# Substitutions in an antibody Fv against a RelE/ParE family toxin

The target is a type II toxin-antitoxin system RelE/ParE family toxin from Actinomycetes.

Target sequence: MIVSSTDSKLAKQASDAKEAQKQLGRDLAKGLHNRVKQIEAAESIADLLIGLGKWEGLVGDRKGTYSCRLTANWRLIVEFSEDEKEADLIEIEDYHKK

Starting Fv, numbered sequentially along each chain: VH: QVQLQHSGGGLEQPGGSLRISCAASGFTSGYPSTSWVRQAPGKGLQWVSTIINYKSTTHYADSVRGRFTVSRDTSKNMVYLQMNSLRVEDTALYYCVKGRLALQFWGQGTLVTVSS VL: DIQMTQSPATLSVSPGETVTLSCRASQSIINNVAWYRHKAGQAPMILVSGGLTRTSGAPARFSGSGYGTEFTLTITSLQSEDFAVYYCLQRFDGVRTFGQGTKVEVK

Every structure and binding outcome here is predicted, and none has been measured.

## Trial 1: VL Gly94Arg

VL Gly94, in CDR-L3, shares a backbone hydrogen bond with target Thr6. With arginine, the design scores below the starting Fv, which remains the incumbent. Arg94 keeps that bond and adds a salt bridge to target Asp7, but VL Ile30 leaves target Ala11 and Lys12. Accommodating the side chain may cost more than the bridge returns.

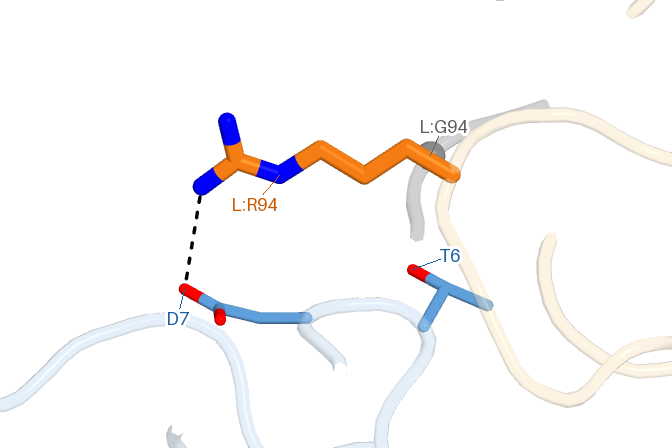
VL Gly94Arg beside target Thr6 and Asp7, with the old residue gray, the new orange and the target blue. Throughout, dashed lines are the polar contacts of just the one model drawn; the text goes by what most predictions agree on, which may be fewer bonds.

## Trial 2: VH Ile52Arg

VH Ile52, in CDR-H2, has no consistent target contact. The modelled interface improves, and the variant becomes the incumbent. Arg52 hydrogen-bonds to target Thr6 and forms salt bridges with Glu79 and Asp88. A long, positive side chain appears to suit this acidic patch, outweighing the lost bond from VH Ser33 to target Glu79.

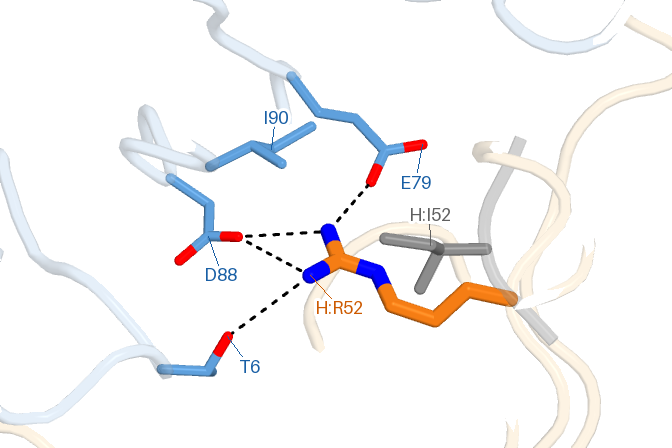
VH Ile52Arg with target Thr6, Glu79, Asp88 and Ile90.

## Trial 3: VH Lys55Glu and VL Thr55Ser

VH Lys55 (CDR-H2) bonds backbone-to-backbone with target Asp61, rests against Arg62 and pairs with Glu91. VL Thr55 (CDR-L2) only grazes target Asp83. The pair comes out behind in the prediction. VH Glu55 bridges to target Arg62 but puts negative charge near Glu91, while VL Ser55 makes no lasting contact. Repulsion is plausible, though neither substitution is isolated.

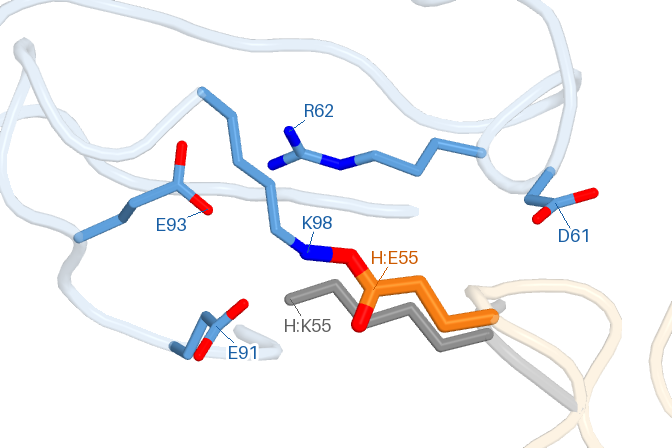
VH Lys55Glu with target Asp61, Arg62, Glu91, Glu93 and Lys98.

## Trial 4: VH Leu101Pro

VH Leu101, in CDR-H3, lies against target residues 79–81 and 86–88. The proline variant scores above the incumbent and replaces it. Pro101 touches only target Glu86 and Asp88, while VH Thr28 and Ser29 gain hydrogen bonds to target Glu82. Proline may stiffen the loop in a useful shape despite its smaller footprint.

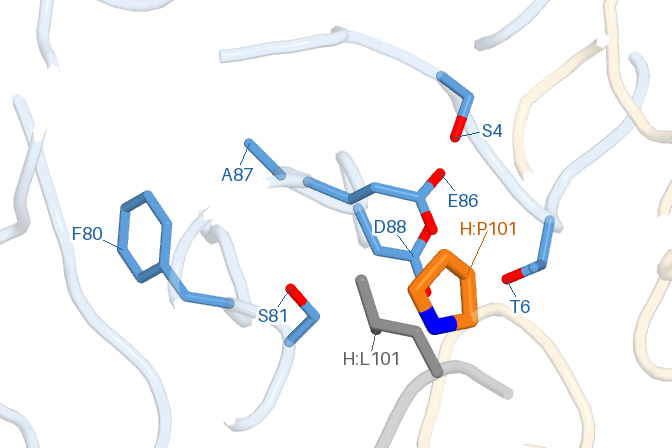
VH Leu101Pro with target Ser4, Thr6, Phe80, Ser81, Glu86, Ala87 and Asp88.

## Trial 5: VH Lys55Val and VH Arg100Phe

VH Lys55 pairs with target Glu91, while VH Arg100 (CDR-H3) bridges to target Glu79 and Asp88 and hydrogen-bonds to Thr6. This variant is expected to be a much weaker binder. Val55 retains only the backbone bond to target Asp61, and Phe100 meets the arginine's former partners without polar bonds. Removing both positive charges probably leaves the acidic surface poorly compensated.

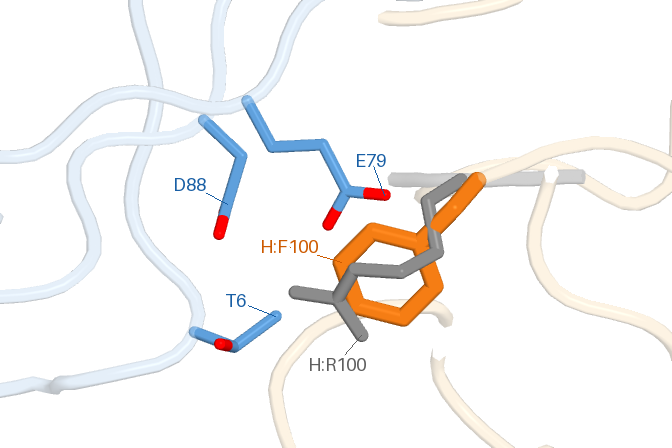
VH Arg100Phe with target Thr6, Glu79 and Asp88.

## Trial 6: VH Tyr54Gly and VL Ser56Asn

VH Tyr54 (CDR-H2) nestles among target Arg62, Thr65, Ile77, Ile90 and Glu91, hydrogen-bonding to the last. VL Ser56 (CDR-L2) hydrogen-bonds to target Asp83. The modelled interface deteriorates sharply. Gly54 merely brushes target Asp61 and Arg62, and Asn56 bonds to target Lys85 instead. The missing ring is the likelier cause, though the two effects are not separated.

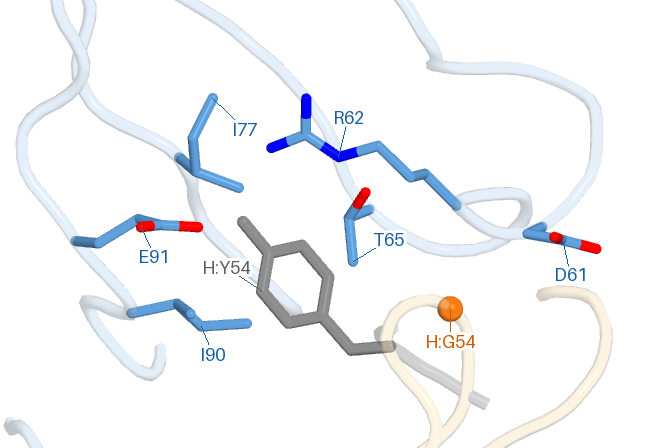
VH Tyr54Gly with target Asp61, Arg62, Thr65, Ile77, Ile90 and Glu91.

## Trial 7: VH Tyr54Arg

Arginine alone replaces the tyrosine that contacts target Ile77, Ile90 and Glu91. The design scores far below the incumbent. No reliable binding arrangement emerges, so new contacts cannot be assigned. A flexible, charged chain may be a poor stand-in for a ring on this partly hydrophobic patch.

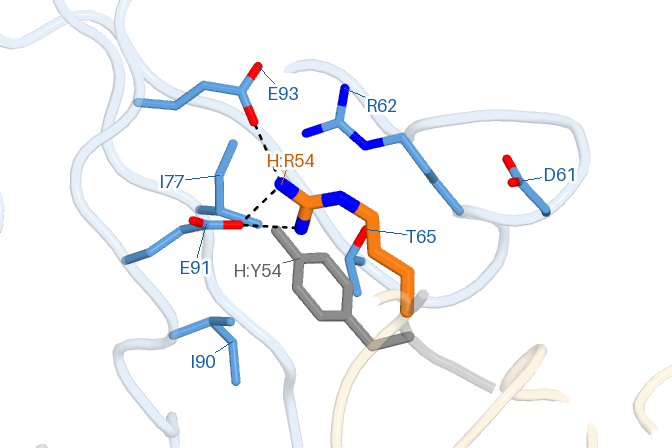
VH Tyr54Arg with target Asp61, Arg62, Thr65, Ile77, Ile90, Glu91 and Glu93.

## Trial 8: VH Asn53Gln

VH Asn53, in CDR-H2, lightly touches target Asp61 and Lys63. Glutamine comes out behind in the prediction. Its own contacts are equally faint, while contacts between VL CDR-L3 and target residues 6–11 reshuffle. Nothing local explains the decline.

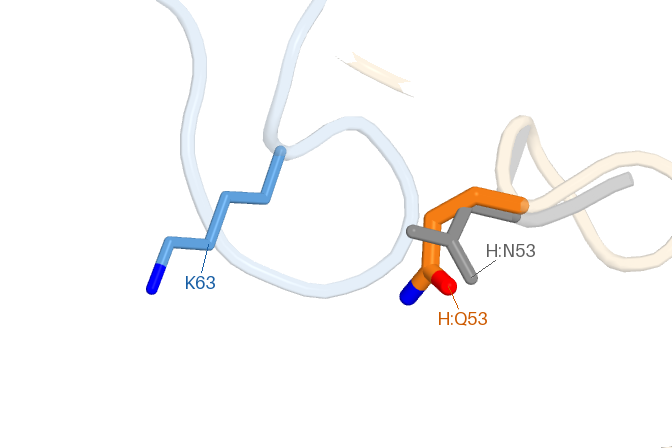
VH Asn53Gln beside target Lys63.

## Trial 9: VL Gly94Tyr

In the current incumbent, VL Gly94 has no persistent target contact. A much weaker binder is expected with tyrosine. The ring reaches target Thr6, but VH Arg52 loses target Glu79 and VL Asn32 loses the target Ser5 backbone. As with arginine here, bulk seems to disturb contacts elsewhere.

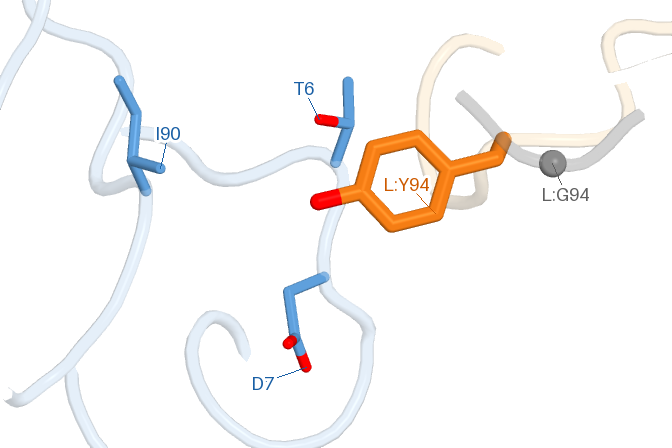
VL Gly94Tyr with target Thr6, Asp7 and Ile90.

## Trial 10: VH Tyr54Phe and VL Ser49Asp

VH Tyr54 hydrogen-bonds to target Glu91, and the framework residue VL Ser49 to target Glu86. Together the substitutions score far below the incumbent. The model cannot place the Fv with confidence. Phenylalanine lacks the hydroxyl, and aspartate would bring like charge toward target Glu86; either or both could be responsible.

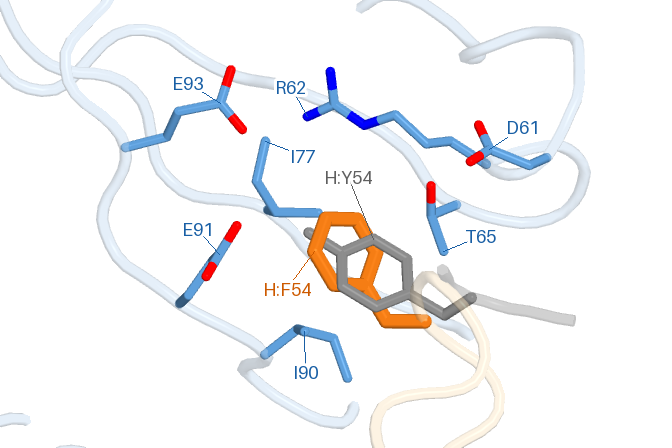
VH Tyr54Phe with target Asp61, Arg62, Thr65, Ile77, Ile90, Glu91 and Glu93.

## Trial 11: VL Asn31Tyr

VL Asn31, in CDR-L1, hydrogen-bonds to the backbone of target Val3. The modelled interface deteriorates badly. Tyr31 preserves that bond and leans on target Ser4, but VL Asn32 loses target Ser5 and VL Phe92 loses target Thr6 and Asp7. The larger ring may unseat the neighbouring loops.

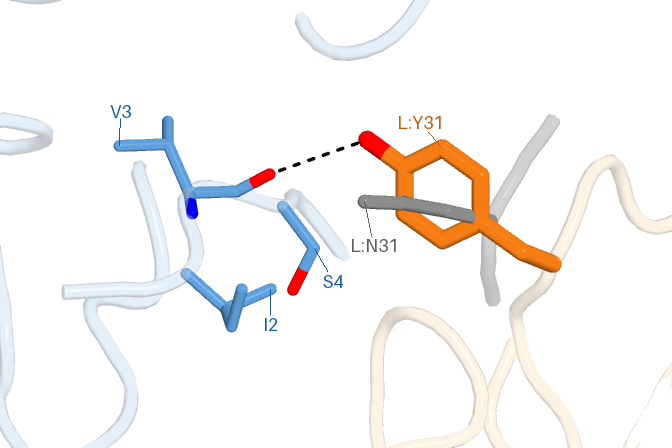
VL Asn31Tyr with target Ile2, Val3 and Ser4.

## Trial 12: VH Tyr54Ile

Isoleucine takes the place of the ring lying between target Arg62 and Glu91. It comes out far behind in the prediction. Ile54 reaches only target Ile90, and VH Lys55 loses its backbone bond to target Asp61. Hydrophobicity alone appears insufficient without tyrosine's shape and reach.

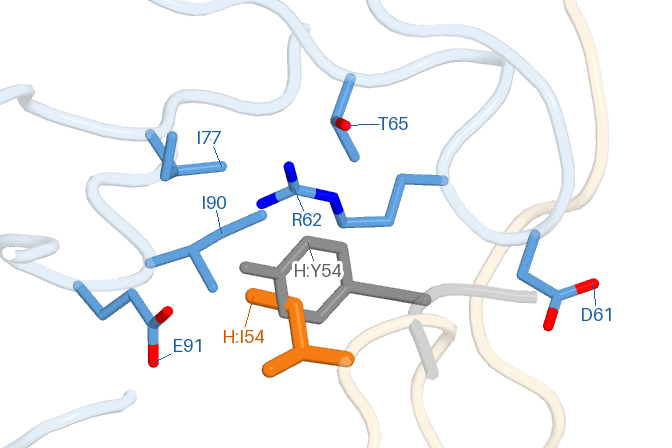
VH Tyr54Ile with target Asp61, Arg62, Thr65, Ile77, Ile90 and Glu91.

## Trial 13: VH Ala102Ser and VL Ser56Arg

VH Ala102 (CDR-H3) has no regular target contact, and VL Ser56 hydrogen-bonds to target Asp83. The variant is expected to be a stronger binder, and both substitutions enter the incumbent. Ser102 skims target Glu86, while Arg56 rests against target Asp83 without a salt bridge. Positive charge near this acidic loop may help, but credit cannot be divided.

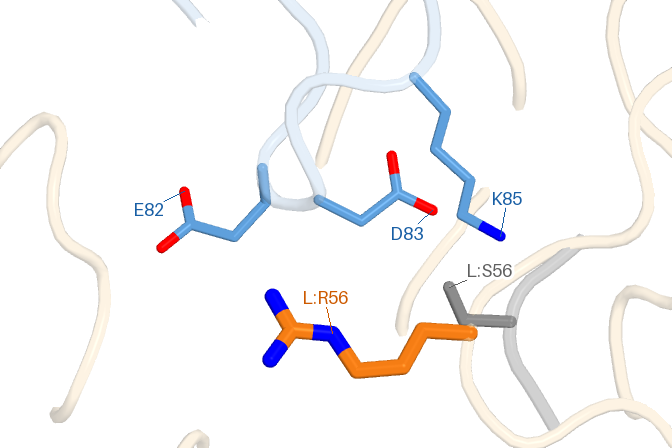
VL Ser56Arg with target Glu82, Asp83 and Lys85.

## Trial 14: VL Asp93Ser

VL Asp93, in CDR-L3, hydrogen-bonds to target Ser8 and the Thr6 backbone, while sitting near the like-charged Asp7. Serine scores below the incumbent. Ser93 hardly reaches target Thr6 and loses the Ser8 bonds, which seem to be worth more than relief from repulsion.

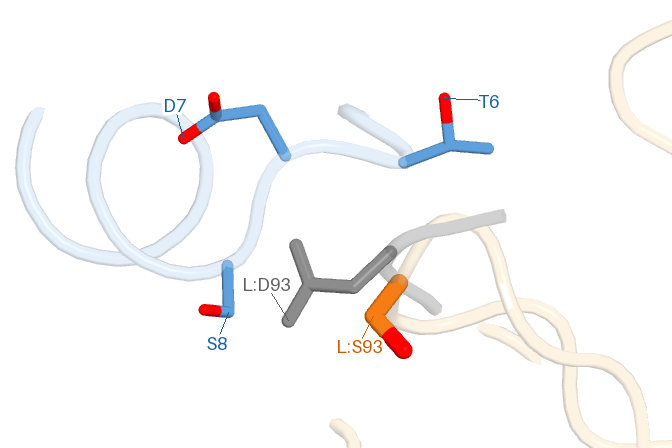
VL Asp93Ser with target Thr6, Asp7 and Ser8.

## Trial 15: VH Tyr31Asp

VH Tyr31, in CDR-H1, rests against target Lys63. The prediction is essentially level, and the incumbent stays. Asp31 forms no stable contact despite being opposite in charge to the lysine, suggesting that this contact contributes little.

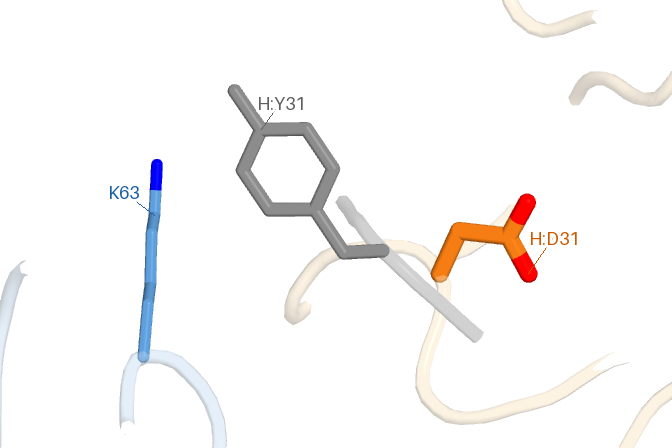
VH Tyr31Asp beside target Lys63.

## Trial 16: VH Pro101Phe and VL Ser49Asn

VH Pro101 touches target Glu86 and Asp88, and VL Ser49 hydrogen-bonds to that same Glu86. The pair falls far behind in the prediction. Phe101 retains only target Asp88, Asn49 scarcely meets target Glu86, and VH Arg100 loses its bond to target Thr6. Larger residues may fit poorly here, though neither is tested alone.

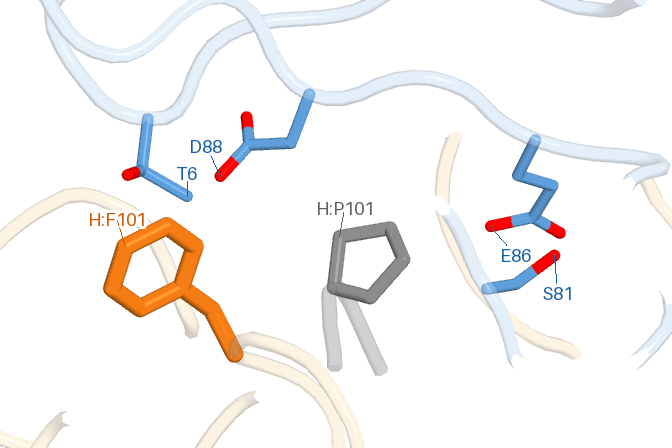
VH Pro101Phe with target Thr6, Ser81, Glu86 and Asp88.

## Trial 17: VL Asn31Gly

VL Asn31 bonds to the target Val3 backbone and now also touches Ser4. With glycine, the design scores far below the incumbent. Gly31 makes no sustained contact; VL Leu52 engages target Val3 and Ser4 instead, while VL Thr53 and Arg54 lose target Lys85. Given the tyrosine result, asparagine's size and polarity both seem to help seat VL.

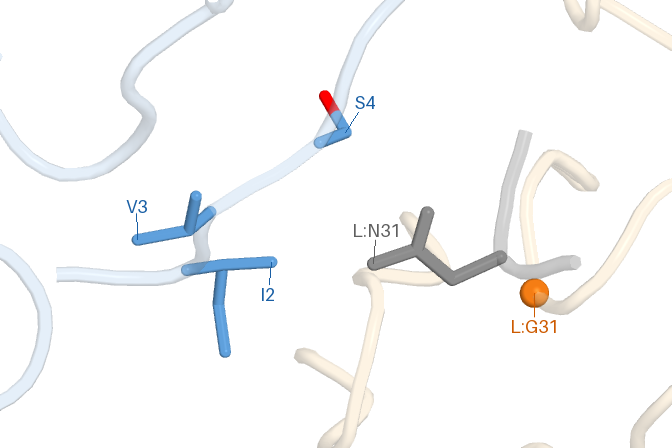
VL Asn31Gly with target Ile2, Val3 and Ser4.

## The resulting design

The best design is the incumbent from trial 13, carrying VH Ile52Arg, Leu101Pro and Ala102Ser with VL Ser56Arg. It scores far above the starting Fv and has a confidently modelled interface.

Final sequence: VH: QVQLQHSGGGLEQPGGSLRISCAASGFTSGYPSTSWVRQAPGKGLQWVSTIRNYKSTTHYADSVRGRFTVSRDTSKNMVYLQMNSLRVEDTALYYCVKGRPSLQFWGQGTLVTVSS VL: DIQMTQSPATLSVSPGETVTLSCRASQSIINNVAWYRHKAGQAPMILVSGGLTRTRGAPARFSGSGYGTEFTLTITSLQSEDFAVYYCLQRFDGVRTFGQGTKVEVK

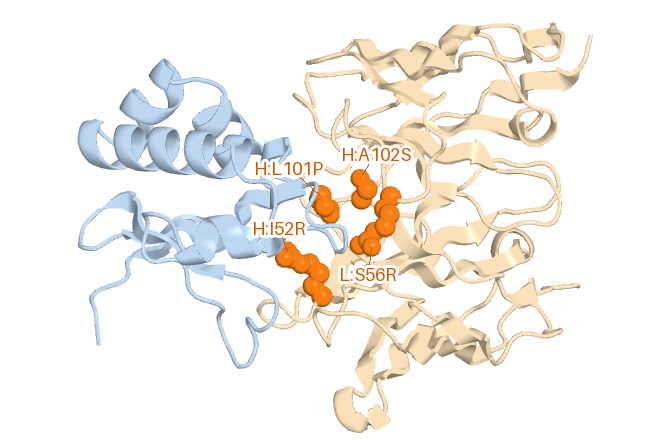
The final complex, with the target pale blue, the Fv pale orange and the substituted side chains as orange spheres.

## What this target wants

The predictions favor positive side chains facing the target's acidic strands: arginines at VH 52 and 100 toward Glu79 and Asp88, and lysine at VH 55 toward Glu91. They favor tyrosine at VH 54, covering target Ile77 and Ile90 while bonding to Glu91, and proline over leucine at VH 101. VH Ser102 and VL Arg56 are supported only as a pair.

Along the target's N-terminal segment, the predictions favor compact hydrogen-bonding residues, VL Asn31 and Asp93, with glycine at VL 94. VL Ser49 appears worth keeping beside target Glu86, although it was only changed alongside other residues.

They disfavor replacing VH Tyr54, lengthening VH Asn53, stripping positive charge from the acidic face, adding bulk at VL 31 or 94, and shrinking VL 31. A new contact can still accompany weaker predicted binding when established ones are lost.